The nanobody covered a patch of a gammaproteobacterial phage repressor made up of a loop near the N-terminus, a turn bearing an aspartate and a glycine, and a short helix leading into a strand with two tyrosines.

Target: MYRVEVLDVSASAGTGHIQGSDVIDVIHAIEYNSDQALTLFGGRTSSGVKVINVRGDSMASTIEAGDLIFVDVNVNEFDGDGIYVFGFDGKVYVKRLQMIPDQLLVISDNPKYREWNITKENEHRFYVYGKVLISQSQSFKRHG

Starting nanobody: EVQLVESGGGLVQAGGSLRLSCVASGITIEDADLAWYRQPPGNERDWVATIRKDNIKYADSVKGRFTVSRDNAKNTLYLQMNSLEPEDTATYYCWDIKRIIWGQGTLVTVSS

Predicted complex (target, then binder):
């Protein structure tokens, strides 16, 4: 059995999220059979993949509020353009990162939000927790 | 379980000094990437200082007045605060950057 545990971003808070962060801890784990896990995660070990719900709409319509994201936590630094879970000043963000000369752009796919950047002057406040592999939209229908 | 516990806060006159402590359990301070943040009353948290391996960085507002150090034997991070000003009044937090774990905070009040 392959168990994907929650990304550890809300320890000690007791609220399921860190204030002002793009993620919220709603679930604790998802278990998959081995064939399904191979399909979804490409042979990554279960300890290398974490899951968390997205809070807020800054990555809409790419990732919607409430969606699940599955994160490769063996990626602890910028590893090519893509969507990342990272920390800055104690808040957790889910944003697109793009390298350009001398800076790393932080991009919200929702155009309502302005981009910003990681530079040599602020990189000490920045930490990559992982790279997003898969997002899963959630739609619930009640039957009764 | 990883925990960070801050202490050493209190009331101090402007120009005075305090030393804050952050005692860690469940991790080894020597190997951790750690930071001090502060939250002034009614405001958002502000970065104070970061220690990552051999690199210590300070916010401009505290540079020269505050010093971060580790005591590996006591598994404790310190923030020595000198020449305190009323603007330094805040709740001070110790933070484990990699594990995204905050302490409960310790209140520092600097009176004029």
């Amino acid at each position: 059995m392959y168990r994907v545990e929650v990304l550890d971003v809300s320890a000690s808070a007791g609220t399921g999220h860190i204030q002002g962060s793009d993620v919220i801890d709603v679930i604790h784990a998802i278990e998959y059979n081995s064939d399904q896990a191979l399909t979804l995660f490409g042979g990554r070990t279960s300890s290398g993949v974490k899951v968390i719900n997205v809070r807020g709409d800054s990555m809409a319509s790419t990732i919607e509020a409430g969606d699940l994201i599955f994160v490769d936590v063996n990626v602890n630094e910028f590893d090519g353009d893509g969507i990342y879970v990272f920390g800055f000043d104690g808040k957790v963000y889910v944003k697109r990162l793009q390298m350009i000369p001398d800076q790393l752009l932080v991009i919200s796919d929702n155009p309502k939000y302005r981009e910003w950047n990681i530079t040599k002057e602020n990189e000490h406040r920045f930490y990559v927790y992982g790279k997003v592999l898969i997002s899963q939209s959630q739609s619930f229908k009640r039957h009764g | 379980e990883v925990q960070l516990v801050e202490s050493g806060g209190g009331l101090v006159q402007a120009g005075g000094s305090l030393r804050l402590s952050c005692v860690a359990s469940g991790i080894t301070i020597e190997d951790a990437d750690l930071a001090w943040y502060r939250q002034p009353p009614g405001n958002e948290r502000d970065w104070v200082a970061t220690i990552r391996k051999d690199n210590i960085k300070y916010a401009d507002s505290v540079k020269g007045r505050f010093t971060v150090s580790r005591d590996n034997a006591k598994n404790t991070l310190y923030l020595q605060m000198n020449s305190l000003e009323p603007e330094d009044t805040a709740t001070y937090y110790c933070w484990d950057i990699k594990r995204i774990i905050w302490g409960q905070g310790t209140l520092v009040t600097v009176s004029s």

All structures and binding outcomes here were computed, and none came from an assay. Residues are numbered sequentially along each chain, not by an antibody scheme.

At the start, CDR3 lay against the target's Val9, Tyr127 and Tyr129, while CDR2 met the helix around His124. In the nanobody's framework, Tyr37 hydrogen-bonded to target Asp89, and Trp47 rested on target His124 and Arg125. Each step mutated the template, meaning the best design so far, and was compared with it.

## Step 1: Position 98

Lysine 98 in CDR3, which lay against the target's Tyr127, was mutated to tyrosine. Predicted affinity fell. The model could not place the nanobody reliably, so no contacts explained the loss.

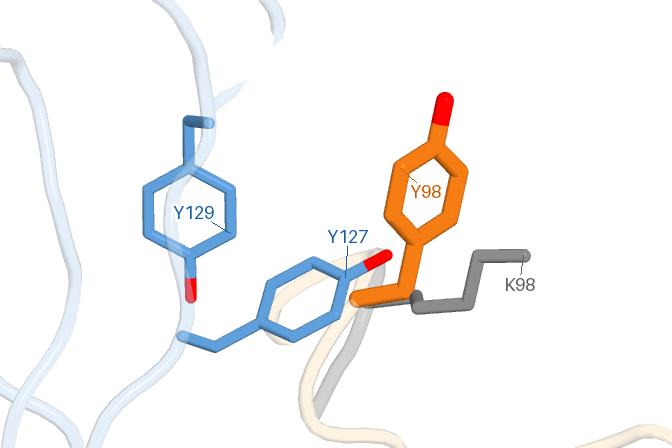
Lysine 98 to tyrosine, with the old side chain gray, the new one orange, and target Tyr127 and Tyr129 blue. Only one of the repeated predictions is pictured each time, with dashes for its possible hydrogen bonds; only those that persist from model to model count as bonds in the text.

## Step 2: Position 50

Threonine 50 in CDR2, which only grazed target His124, became phenylalanine. Computed binding went down. No dependable complex emerged, perhaps because a ring was too large for the space beside the helix.

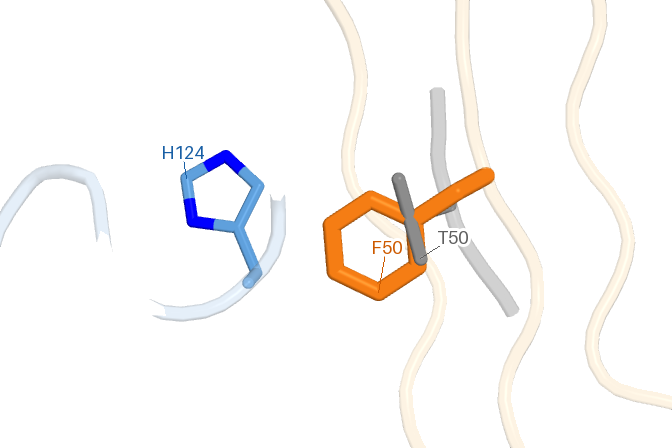
Threonine 50 to phenylalanine, beside target His124.

## Step 3: Position 57

Lysine 57, a CDR2 residue resting on target His124, was changed to glutamine. Predicted affinity held about level, and the template was kept. Glutamine preserved the contact and added a hydrogen bond to His124, which may have done little more than replace one to water.

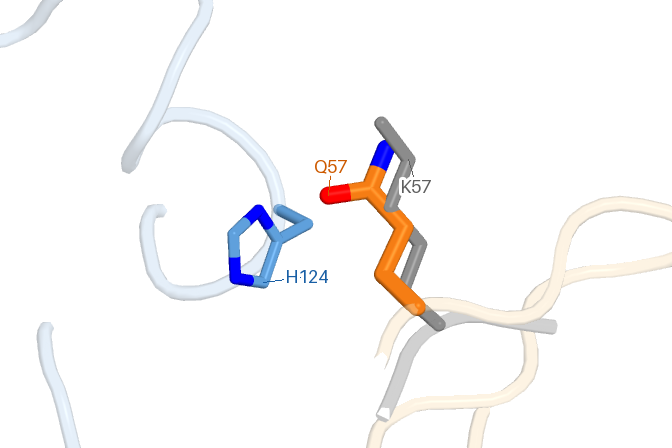
Lysine 57 to glutamine, beside target His124.

## Step 4: Position 100

Isoleucine 100 in CDR3, nestled among the target's Val9, Ile18, Val92 and Tyr129, became arginine. Predicted affinity rose, and this design became the template. Arginine gave up Ile18 and Val92 but kept Val9 and Tyr129 and hydrogen-bonded to the backbone of target Asp8. Its long stem probably supplied enough nonpolar contact while its polar tip secured the loop.

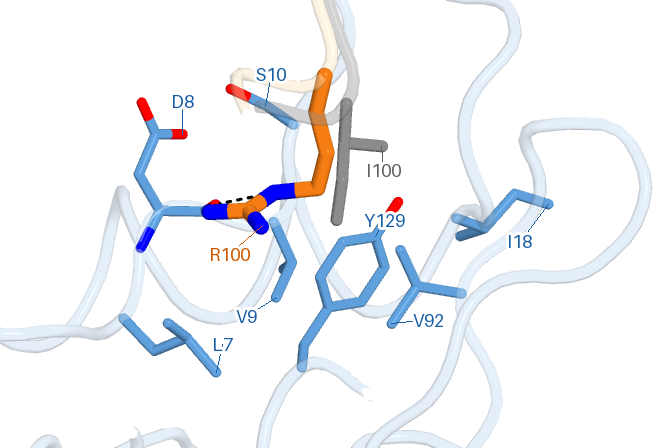
Isoleucine 100 to arginine, among target Asp8, Val9, Ile18, Val92 and Tyr129.

## Step 5: Position 98

Lysine 98, still against target Tyr127, was mutated to proline. By the model, the nanobody was far less likely to bind. It had no reliable placement, and one possibility is that proline restricted this version of CDR3 to an unsuitable shape.

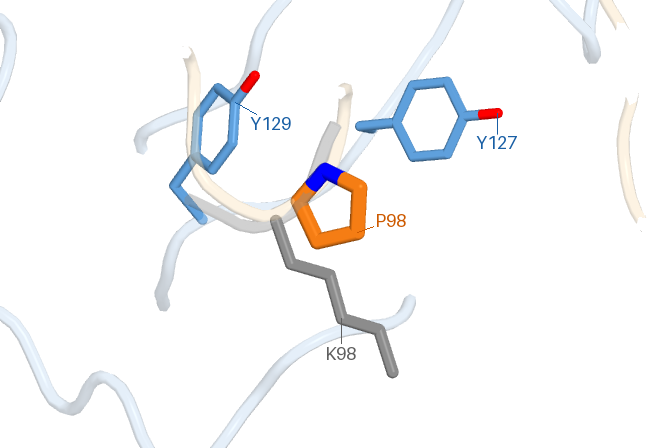
Lysine 98 to proline, near target Tyr127 and Tyr129.

## Step 6: Position 98

Lysine 98 to tyrosine was tried again at the contact with target Tyr127, now with the nanobody's Arg100 present. Computed binding went down sharply. Once more the complex was uncertain, and Arg100 had evidently not made the bulky ring acceptable.

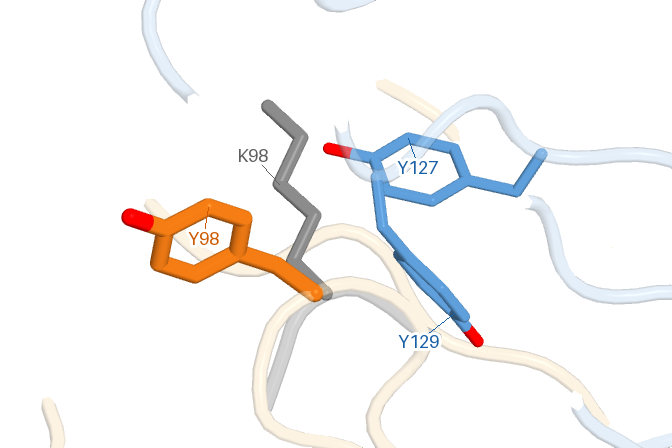
Lysine 98 to tyrosine, near target Tyr127 and Tyr129.

## Step 7: Position 55

Asparagine 55 in CDR2, which brushed target His124, became aspartate. Predicted affinity hardly moved, so the template stood. Aspartate made no lasting contact, suggesting that the position was too peripheral for its charge to matter.

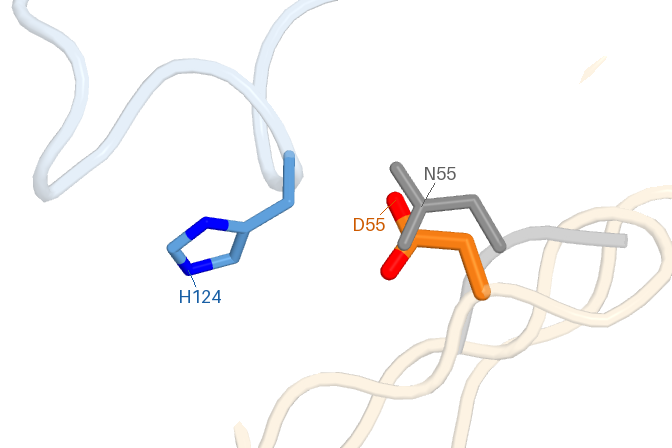
Asparagine 55 to aspartate, near target His124.

## Step 8: Positions 98 and 100

This step paired lysine 98 to leucine with arginine 100 to isoleucine. The lysine had touched target Tyr127, and the arginine target Asp8, Val9 and Tyr129. Predicted affinity fell. Leucine stayed on Tyr127, while isoleucine regained its nonpolar contacts but could not bond to Asp8. Undoing step 4 could account for the loss, leaving leucine's own effect unknown.

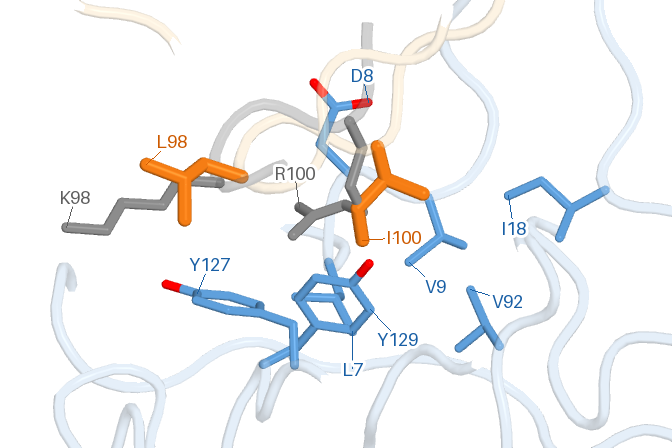
Lysine 98 to leucine and arginine 100 to isoleucine, with target Asp8, Val9, Tyr127 and Tyr129.

## Step 9: Position 50

Threonine 50, which in this template hydrogen-bonded to the backbone of target His124, was changed to tyrosine. Computed binding dropped steeply. The model found no convincing arrangement. As with phenylalanine, crowding was a plausible cause, now compounded by removal of the threonine's bond.

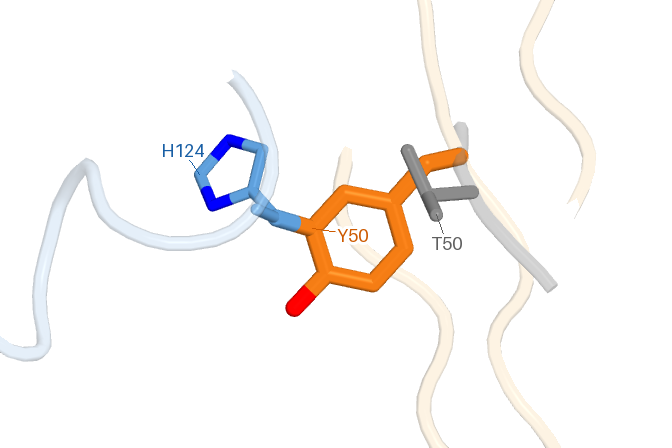
Threonine 50 to tyrosine, beside target His124.

## Step 10: Position 100

Arginine 100, bonded to target Asp8 and lying along Val9 and Tyr129, became proline. The model judged this design less likely to bind. Proline touched target Val9, Val92 and Tyr129 but, like isoleucine, offered Asp8 no hydrogen bond, supporting the idea that this bond mattered.

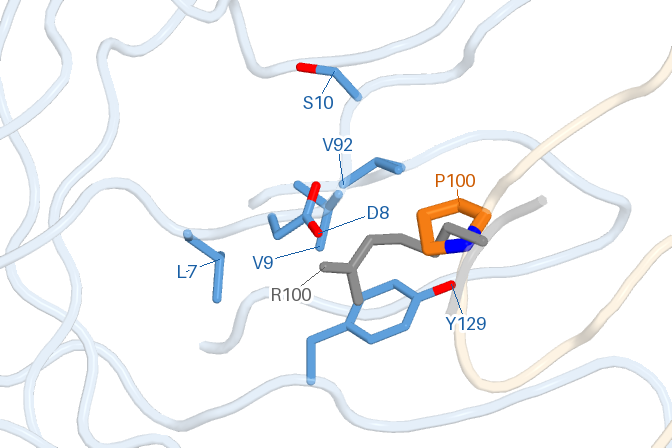
Arginine 100 to proline, among target Asp8, Val9, Val92 and Tyr129.

## Step 11: Position 57

Lysine 57, on target His124, was mutated to tyrosine. Computed binding was essentially unchanged, and the mutation was not kept. Tyrosine also lay on His124. Elsewhere, the nanobody's Arg52 gained a bond to that histidine's backbone, while its Ile97 lost a backbone bond to target Tyr129, changes that may have offset each other.

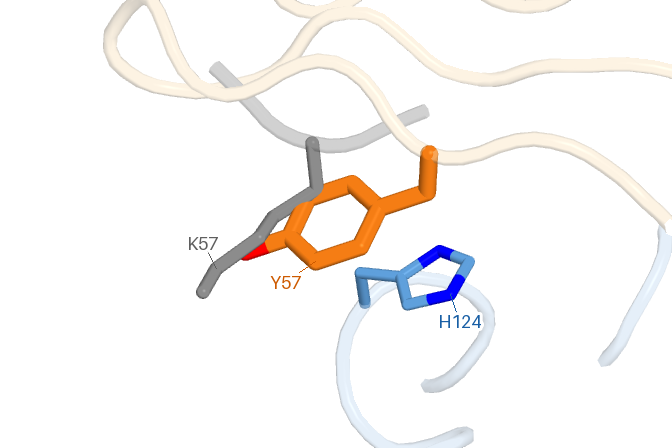
Lysine 57 to tyrosine, beside target His124.

## Step 12: Positions 97 and 98

Isoleucine 97 to phenylalanine was combined with lysine 98 to proline. Both old CDR3 residues touched target Tyr127, and the isoleucine's backbone bonded to target Tyr129. Predicted affinity rose, and both mutations entered the template.

Those contacts survived, and phenylalanine also reached target Arg125, whose flat, charged tip can interact well with an aromatic ring. This design differed from that of step 5 only at position 97, so phenylalanine made the difference when proline was present, perhaps by anchoring the stiffened loop. Whether proline itself helped was not tested.

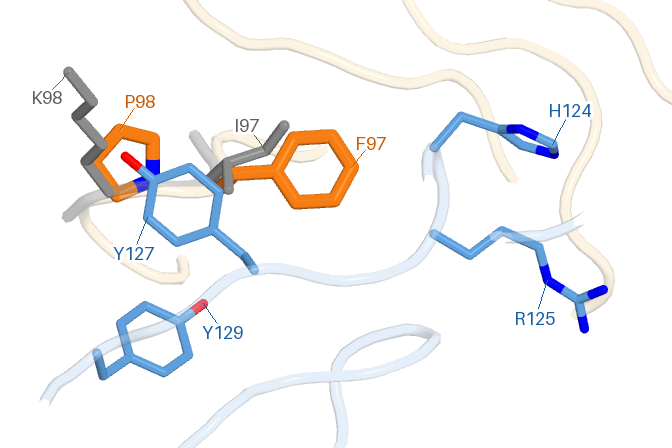
Isoleucine 97 to phenylalanine and lysine 98 to proline, with target Arg125, Tyr127 and Tyr129.

## Step 13: Position 97

Phenylalanine 97, spanning target Arg125 and Tyr127, became leucine. There was a large fall in predicted affinity. Leucine retained Tyr127 and the backbone bond to target Tyr129 but, like isoleucine, missed Arg125. Hydrophobicity alone appeared insufficient without the ring's reach and flat face.

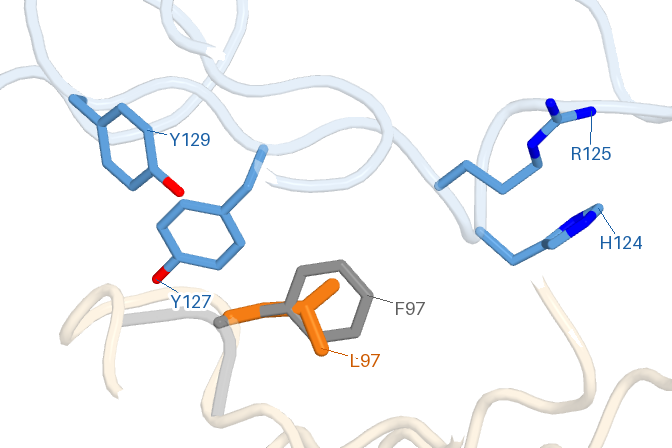
Phenylalanine 97 to leucine, with target Arg125, Tyr127 and Tyr129.

## Step 14: Position 32

Alanine 32 in CDR1, which had no consistent contact with the target, was changed to aspartate. Computed binding went up, and the mutation was carried forward. Aspartate made no stable contact either, but the nanobody's Arg52 now lay against target His124 and bonded to its backbone, and framework Gln104 met target Gly14. The effect was presumably indirect, through loop shape or charge, and the contacts did not settle its cause.

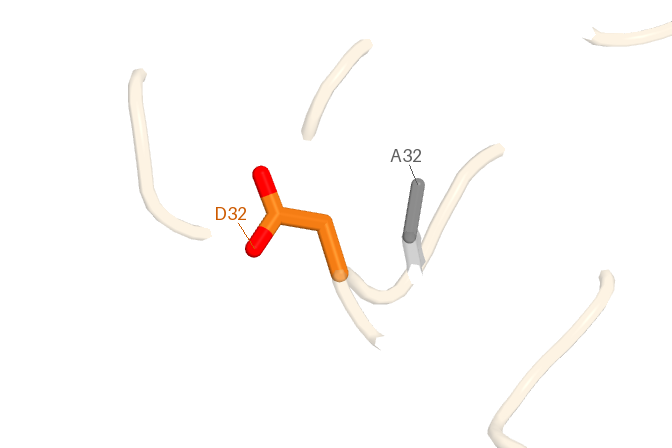
Alanine 32 to aspartate, with no target residue near enough to be drawn.

## Step 15: Position 50

Threonine 50, touching target His124 and bonded to its backbone, became lysine. This left the nanobody much less likely to bind, by the model. Lysine still touched His124 but lacked the bond, and the nanobody shifted. Its Tyr37 lost the bond to target Asp89, and its Arg52 lost those to target Glu123 and His124. All three replacements for threonine were larger, suggesting a tight space.

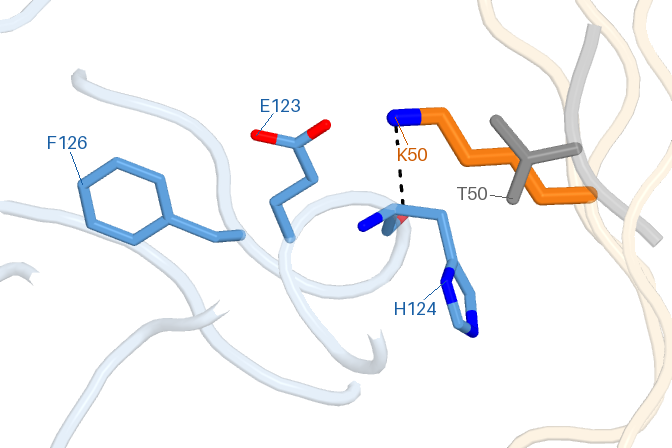
Threonine 50 to lysine, near target Glu123, His124 and Phe126.

## Step 16: Position 52

Arginine 52 in CDR2, which hydrogen-bonded to the backbones of target Glu123, His124 and Phe126, was mutated to proline. Predicted affinity fell. Proline had no persistent contact, and a new one between framework Trp102 and target Gly90 did not compensate. Arginine probably suited this site because it can donate bonds to several carbonyls exposed at a helix's end.

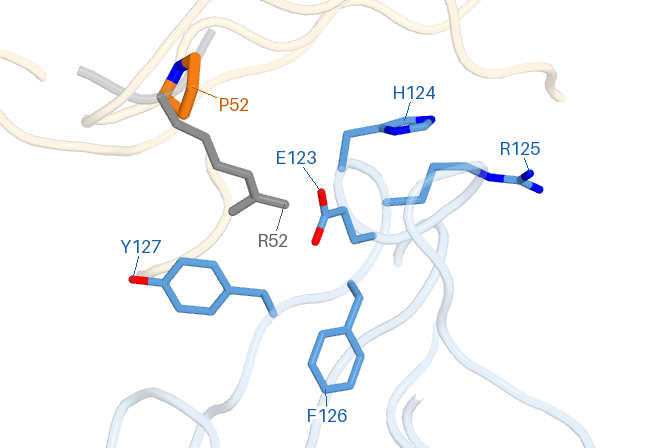
Arginine 52 to proline, beside target Glu123 through Tyr127.

## Step 17: Positions 54 and 55

Aspartate 54 to threonine was made together with asparagine 55 to aspartate, at CDR2 positions with no regular target contact. Computed binding stayed about the same, and the template was retained. The new aspartate skimmed target His124. The nanobody's Arg52 lost its hold on that histidine and its Trp95 left target Ala11, so those particular contacts seemed dispensable.

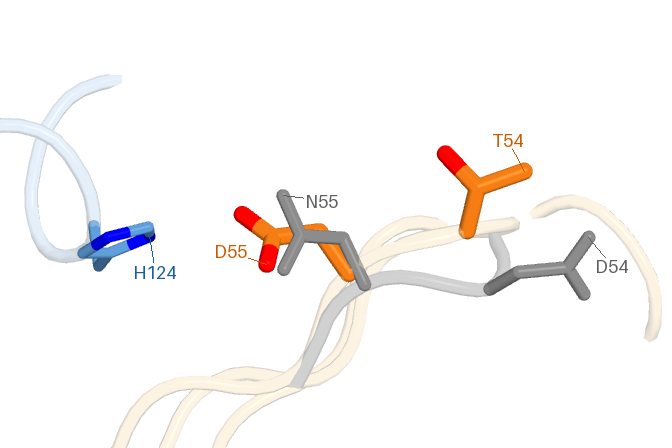
Aspartate 54 to threonine and asparagine 55 to aspartate, near target His124.

## Step 18: Position 52

Arginine 52, with its bonds to target Glu123, His124 and Phe126, became glycine. Predicted affinity fell sharply. Glycine did not engage the target, and the nanobody's Trp95 and Gln104 lost target Ala11 and Gly14, respectively. Both glycine and proline removed arginine's bonds, but glycine may also have loosened CDR2, which would explain the larger loss.

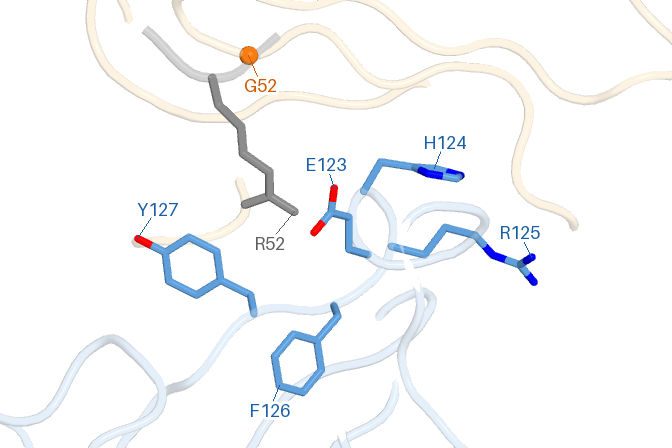
Arginine 52 to glycine, beside target Glu123 through Tyr127.

## The resulting design

The best design was that of step 14, which the model rated far more likely to bind than the start. It carried alanine 32 to aspartate, isoleucine 97 to phenylalanine, lysine 98 to proline and isoleucine 100 to arginine.

Final nanobody: EVQLVESGGGLVQAGGSLRLSCVASGITIEDDDLAWYRQPPGNERDWVATIRKDNIKYADSVKGRFTVSRDNAKNTLYLQMNSLEPEDTATYYCWDFPRRIWGQGTLVTVSS

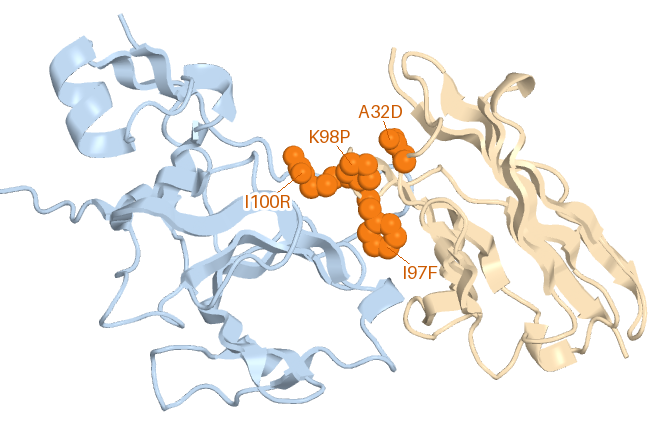
The final complex, with the target pale blue, the nanobody pale orange and the mutated side chains as orange spheres.

## What the target wants

The predictions favored a binder that hydrogen-bonded to the target's backbone in two places. Arginine at position 100 did so at Asp8 while covering Val9 and Tyr129, and arginine at 52 and a compact threonine at 50 did so around the short helix. They also favored an aromatic ring at 97 across target Arg125 and Tyr127, and aspartate at 32 for less clear reasons. Framework Tyr37 and Trp47 contacted the target in both the starting and final designs but were never varied.

Positions 54, 55 and 57 tolerated the mutations tried without gaining from them. By the model, the things to avoid were large side chains at 50, loss of arginine at 52 or 100, tyrosine at 98, and proline at 98 when position 97 held isoleucine or leucine instead of phenylalanine.